Nanobody variants against the repressor RspR

The site on the HTH-type transcriptional repressor RspR posed a problem of mixed chemistry. Built mostly from strands and loops, it set aliphatic and aromatic side chains among amides, hydroxyls and charged groups, so a binder had to cover hydrophobic surface without stranding the polar groups beside it. All structures and binding changes described here came from computer prediction, with nothing measured at the bench.

Target sequence: MDTNIRDDAYNQIKYNIIHFHYLPQQKVSEKMISTSLKLGRTPVREAIIRIEREGLIEVIPQSGTYITTIDMHLAKESRFVRESIEENVMQQAVVRVNDKNIQLLNRNMKKQELAAQSKATDDFFDLDQDFHHTFYKIAGHDSVWQWLQLNTIQLDRFRRLRLKVPGLDWQTLLRHHQNILNAFTNKDIDELKYLTHIHTHLMLDEQQKVVERYPNYFTNIDI

Starting nanobody: EVQLVESGGGLVQPGGSLTLSCAASGFTFSTSNMAWYRQAPGKKRELVAGIGIYGNTRYMDSVKGRFTISRDNAKNSVYLQMNSLRAEDTAVYYCARGPKGVAFLEEAIQSWGQGTLVTVSS

In silico complex, binder last:
């Protein structure tokens, strides 16, 4: 793994934001971050500038530096893009079904089930990401997945919080993923596109409960 | 220079209505989150309603269904329609310009208006 001082500070700060170690609306500072993470002030300042451009930090003159709220409008835009692209990716992936990629996906599903049993939120999220990413690799669109990750940050912040809401179980996600895998395995293009559609719309159905659980973590809410 | 100018306050009977207006200048209005706050005597200033850059709205619980926030980007204006007014709505109402990423956090508000007084007398 290539590490340099600049990327190390960026990765650590962003990790803390994404994993809710730094909470939405939390006030932070270069000094606080530099001290707590044992990082130089200059790399921290440069990282904050990059992270602000990505919409995760906002520097407000005469007030301070803040972790941003989750922008639900941008999250919904990312969902729309994700749905539109992933439905086409699934259509292309299905013509490349083979025993090897079915086995890979089945192994991932078993790991998701284990993570769900142990309530390992971050492991489950990473396996969920890997499940979907695998279809992009099968379709030959790995670069498209990489571009989406740069533009789904707000959606992914919502998705991580969703896993922490007691009234929203993880079995719903596992059922969606298993149904998608079954349709993929059976080369059922129409069913696969339908299941991808309903799966990517789940956040629209669930947003009220997530916002009610974390009412101060969101902006641009229009339920 | 940034200016937020409120108008429309006044004296009204319980159950009555008022429309507050806020004319904004000196910044790009269409990319700013806007809000109405209020402060009754001896009380903390509290968020009444907020409106995001895409028109999405947020209300404090006690005003839901009675108050409506709106914005007109062509006129650089934000409005608060207040219906079914109650004595507890008596306060100075402030127009506020919020930052993009922490739009309605009071300590992060970038600009405040001078305020307009709303008195609901029984």
């Amino acid at each position: 793994m290539d590490t340099n001082i600049r990327d190390d500070a960026y990765n650590q700060i962003k990790y803390n934001i994404i994993h809710f170690h730094y909470l939405p609306q939390q006030k932070v500072s270069e000094k606080m971050i530099s001290t707590s993470l044992k990082l130089g002030r200059t790399p921290v300042r440069e990282a904050i500038i990059r992270i602000e451009r990505e919409g995760l930090i906002e520097v407000i003159p005469q007030s301070g530096t803040y972790i941003t709220t989750i922008d639900m409008h941008l999250a919904k835009e990312s969902r729309f893009v994700r749905e539109s692209i992933e439905e086409n990716v699934m259509q292309q992936a299905v013509v490349r079904v083979n025993d090897k990629n079915i086995q890979l996906l089945n192994r991932n599903m078993k790991k998701q089930e284990l993570a769900a049993q142990s309530k390992a939120t971050d492991d489950f999220f990473d396996l969920d990401q890997d499940f979907h990413h695998t279809f992009y690799k099968i379709a030959g669109h790995d670069s498209v997945w990489q571009w989406l990750q740069l533009n789904t940050i707000q959606l992914d912040r919502f998705r991580r919080l969703r896993l922490k809401v007691p009234g929203l179980d993880w079995q719903t996600l596992l059922r969606h993923h298993q149904n998608i895998l079954n349709a993929f395995t059976n080369k059922d293009i129409d069913e696969l596109k339908y299941l991808t559609h309903i799966h990517t719309h789940l956040m629209l159905d669930e947003q009220q409960k997530v916002v009610e659980r974390y009412p101060n973590y969101f902006t641009n809410i229009d339920i | 220079e940034v200016q937020l100018v409120e108008s429309g306050g006044g004296l009204v009977q319980p159950g009555g209505s008022l429309t507050l207006s806020c004319a904004a200048s000196g910044f790009t209005f269409s990319t700013s989150n806007m809000a109405w706050y209020r402060q009754a005597p001896g009380k903390k200033r509290e968020l009444v309603a907020g409106i995001g850059i895409y028109g999405n709205t947020r209300y404090m619980d006690s005003v839901k269904g009675r108050f409506t926030i709106s914005r007109d980007n062509a006129k650089n204006s934000v409005y608060l329609q207040m219906n079914s007014l109650r004595a507890e709505d008596t306060a100075v109402y402030y127009c506020a310009r919020g930052p993009k990423g922490v739009a309605f956090l009071e300590e992060a508000i970038q600009s405040w208006g001078q305020g307009t007084l709303v008195t609901v007398s029984s």

Residues were numbered sequentially along each chain, without an antibody scheme. In the starting binder's CDR2, Y54 lay against target H73 and N220, N56 against target N220 and I221, and R58 hydrogen-bonded to target N216. In CDR3, P99 rested on target I60, while V102 and L105 covered target Q25 and Y66. The backbone of binder G101 hydrogen-bonded to target E58 and T69, and that of binder E107 to target S63.

Round 1 made the CDR2 mutation R58K, and predicted affinity was higher than for the start. The arginine's hydrogen bond to target N216 gave way to a glancing contact. Nearby, binder N56 gained a hydrogen bond to target N220 and lost its packing on I221, so the shorter side chain may have let the loop settle differently. This variant became the running best.

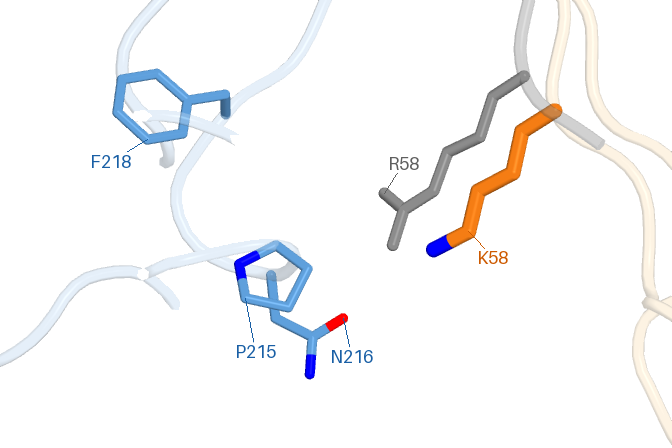
R58K near target P215, N216 and F218, with the old side chain gray, the new one orange and target residues blue. In every panel, a dashed line is a polar contact in that particular model; the text counts only contacts that most of the models share.

In round 2, L105Y in CDR3 gave much lower predicted affinity. Leucine had packed against target Y66, and the variant could not be placed reliably on the target. A larger, rigid ring probably fitted that space poorly. Leucine was kept.

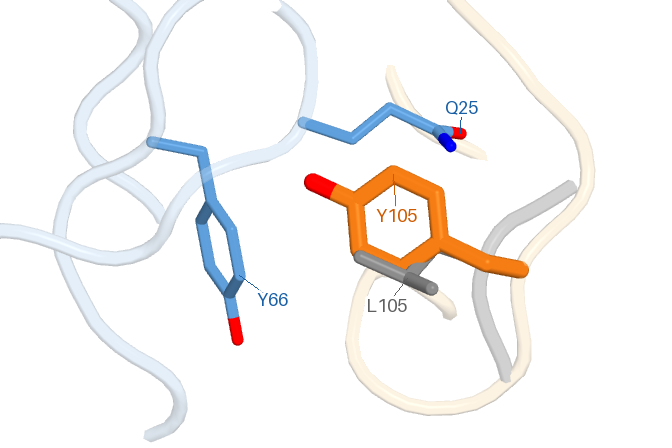
L105Y laid onto the earlier design's pose, with target Q25 and Y66.

Round 3 tested V102Y/E107T in CDR3, for which predicted affinity fell far below the running best. V102 had covered target Q25 and Y66, and E107 had leaned on Y66 while its backbone bonded to target S63. No dependable binding geometry emerged. Either added bulk at 102 or shorter reach at 107 could have been responsible, and both mutations were dropped.

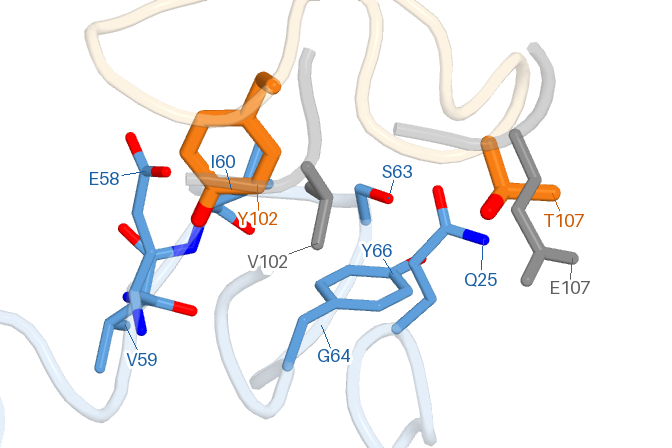
V102Y/E107T superimposed on the earlier pose, with target residues including Q25, S63 and Y66.

With E107R alone in round 4, predicted affinity was again much lower. The model gave no trustworthy contacts to compare with the glutamate's at target S63 and Y66. Arginine is long enough to pack but reverses the charge, which suggested repulsion from nearby target K27. The running best retained E107.

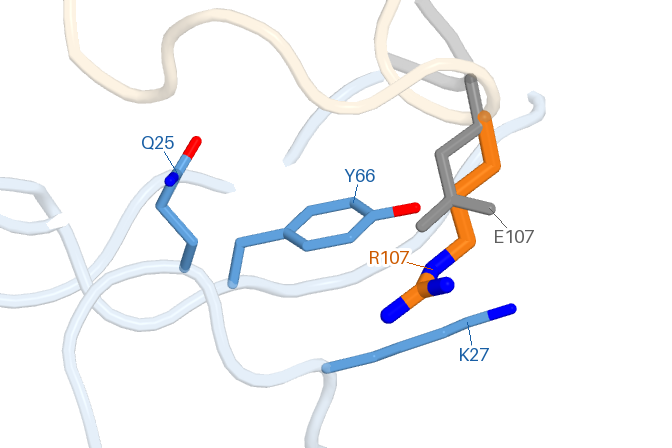
E107R with target Q25, K27 and Y66.

Round 5 introduced G55K in CDR2 and sharply lowered predicted affinity. The glycine had only grazed target I223, and the variant's placement was uncertain, so contacts did not explain the loss. The loop may have needed a backbone shape that glycine adopts easily. The mutation was discarded.

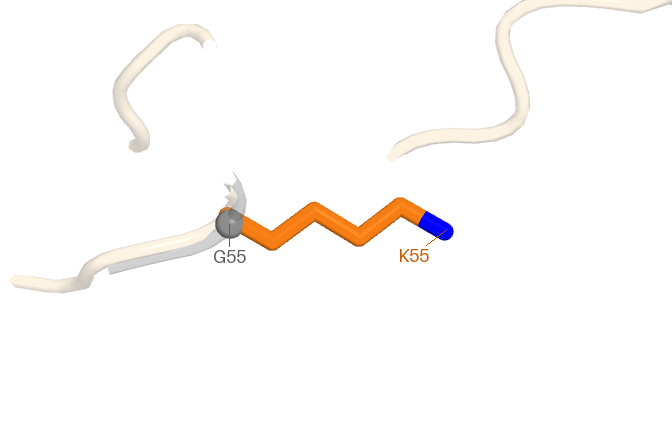
G55K laid onto the earlier pose, with no target residue close enough to draw.

The CDR3 pair A108Y/Q110L, in round 6, came out far lower in predicted affinity. A108 had sat against target Y66 and Q110 had brushed target I60, but the variant found no convincing arrangement. Crowding by the new tyrosine was plausible, although the two effects could not be separated. Neither mutation was carried forward.

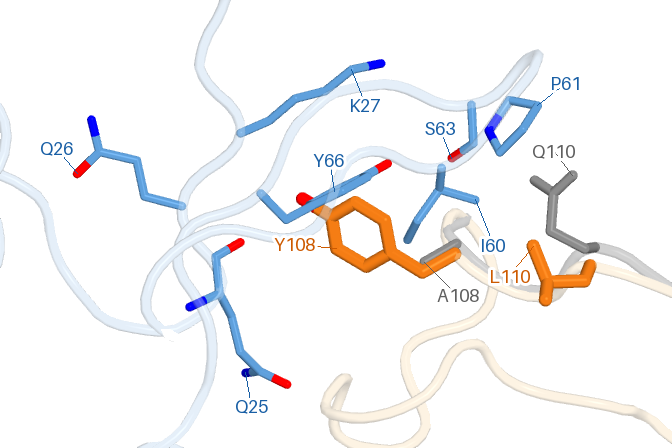
A108Y/Q110L superimposed on the earlier pose, with target residues including K27, I60 and Y66.

Round 7 placed A103P in CDR3, and predicted affinity rose. Alanine had lightly touched target T219, and proline lightly touched both T219 and T69. Its binder neighbour V102 gained a backbone hydrogen bond to target E58. Because proline restricts backbone rotation, it may have held this stretch in a shape suited to bonding. A103P joined R58K in the running best.

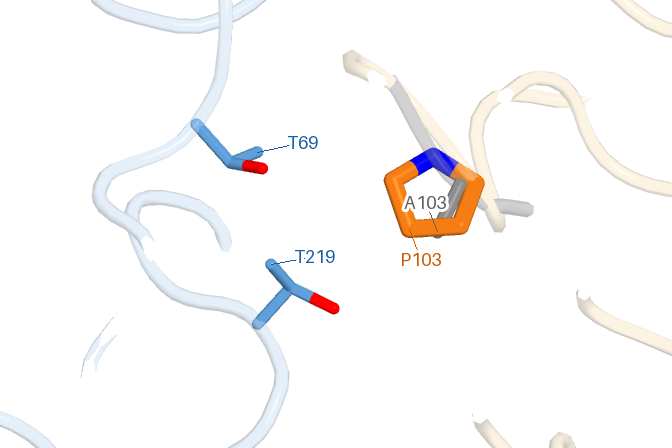
A103P with target T69 and T219.

In round 8, G101R in CDR3 left predicted affinity essentially unchanged. Arginine preserved the backbone hydrogen bonds to target E58 and T69, added one to the backbone of target E52, and packed against target G55, E58 and T68. The cost of ordering and desolvating a long, charged side chain may have offset these additions. Glycine stayed.

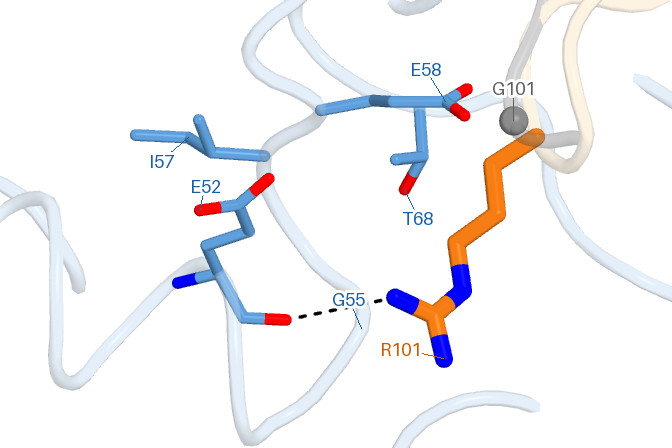
G101R with target E52, G55, I57, E58 and T68.

Round 9, Q110T, yielded higher predicted affinity. By this stage the CDR3 glutamine packed against target I60, whereas threonine only skimmed target I60, P61 and S63. Such light contacts did not account for the gain, though a compact, branched side chain might have steadied the base of the loop. Q110T was adopted.

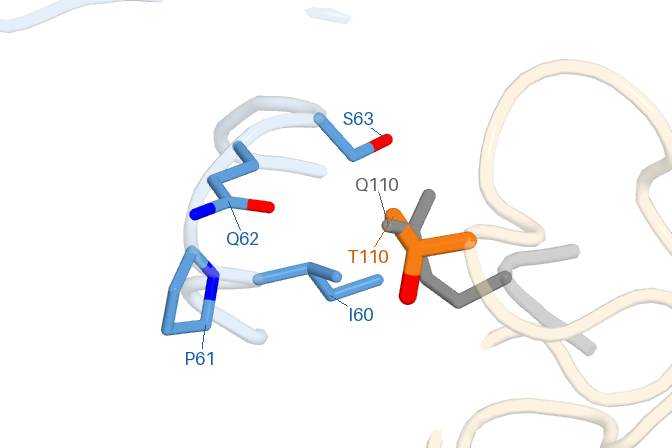
Q110T with target I60, P61, Q62 and S63.

Round 10 combined CDR2 and CDR3 mutations as G52P/P99H, and predicted affinity was higher again. Binder G52 had made no consistent target contact, and proline just reached target N220. Histidine at 99 rested on target I60, as proline had. The backbone of binder Y54 gained a hydrogen bond to target N220, and binder N56 formed a backbone-to-backbone bond with target I221. This suggested a better-seated CDR2, but neither mutation could be credited alone. Both entered the running best.

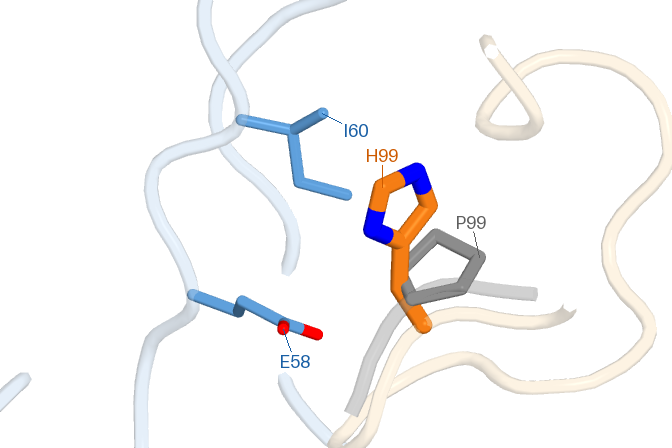
P99H with target E58 and I60.

After N56D in round 11, predicted affinity dropped steeply. The CDR2 asparagine had packed against target I221 and paired with its backbone, while the aspartate variant had no reliable placement. The two side chains are similar in size, so a negative charge near target D222 was a possible cause. N56 was retained.

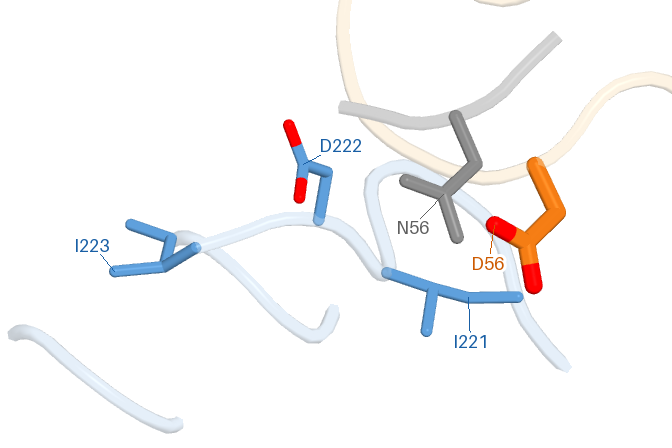
N56D with target I221, D222 and I223.

Round 12 tried G101A, with much lower predicted affinity. Glycine's backbone bonds to target E58 and T69 could not be confirmed in the poorly defined complex. Lack of room was an incomplete explanation, since arginine had been tolerated here in an earlier background. Perhaps any side chain carried a cost that arginine repaid through extra contacts and alanine could not. The running best was unchanged.

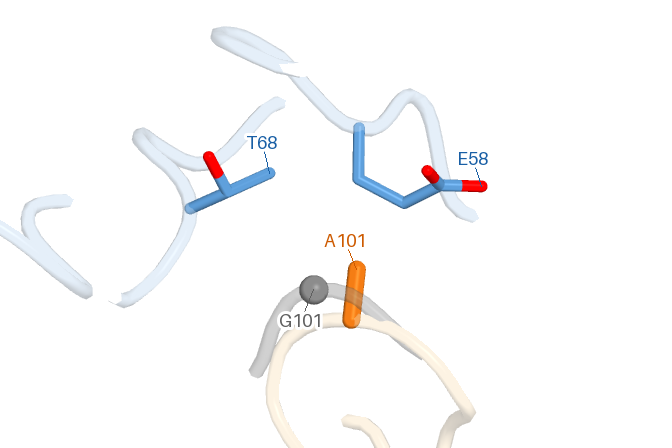
G101A with target E58 and T68.

For Y54N in round 13, predicted affinity was far lower. The CDR2 tyrosine had lain against target H73 and N220, with a backbone bond to N220, and the variant's position was unresolved. A small amide probably could not replace the ring's broad packing surface. Tyrosine remained.

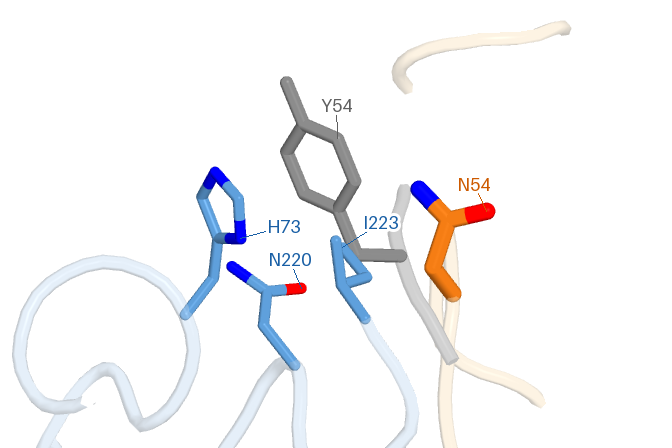
Y54N with target H73, N220 and I223.

Round 14 made N56H, which also lowered predicted affinity greatly. No credible geometry replaced the asparagine's packing and backbone pairing at target I221. Histidine is bulkier and usually neutral, so negative charge could not explain both losses at this position. A need for the amide's particular size and hydrogen-bonding pattern fitted both. The mutation was set aside.

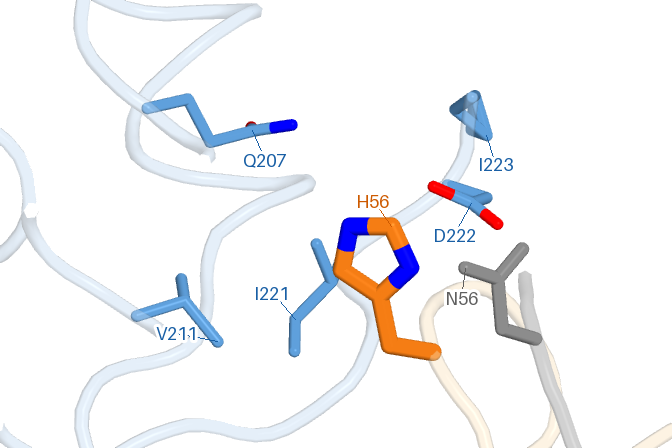
N56H with target Q207, V211, I221, D222 and I223.

The best design overall was the round 10 variant, G52P/R58K/P99H/A103P/Q110T. Its predicted affinity was much higher than that of the start, and its interface was modelled with confidence.

Final nanobody: EVQLVESGGGLVQPGGSLTLSCAASGFTFSTSNMAWYRQAPGKKRELVAGIPIYGNTKYMDSVKGRFTISRDNAKNSVYLQMNSLRAEDTAVYYCARGHKGVPFLEEAITSWGQGTLVTVSS

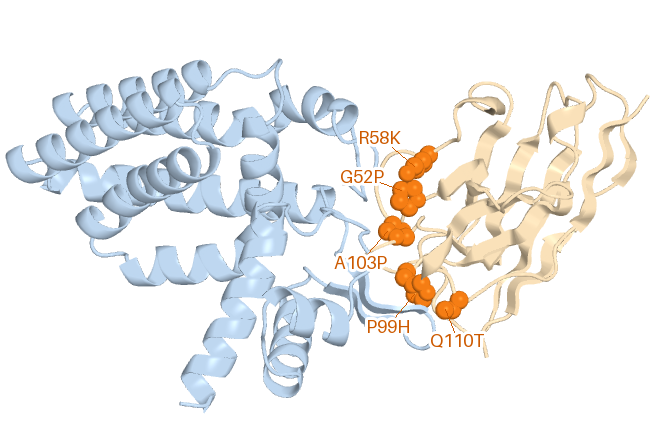
The final complex, with the target pale blue, the binder pale orange and side chains that differ from the start as orange spheres.

Overall, the predictions favored a binder that offered its backbone to the target's polar groups. In the final model, binder K100, G101 and V102 bonded this way to target E58, with G101 also reaching target T69. Binder E107 and A108 did likewise at target S63, and binder Y54 and N56 at target N220 and I221, respectively. Gains came around these anchors, from lysine at 58, proline at 103, threonine at 110, and proline at 52 together with histidine at 99, which covered target I60.

Among the binder's other side chains, the models preferred an aromatic ring at 54, glycine at 55, a small neutral amide at 56, and glycine at 101, where arginine was tolerated and alanine was not. Around target Y66 they favored the modest aliphatic groups of binder V102, L105 and A108, plus glutamate at 107, which formed a salt bridge with target K27 in the final model. They argued against a positive charge at 107 and against tyrosine in that aliphatic cluster, directly at 105 and only through paired mutations at 102 and 108.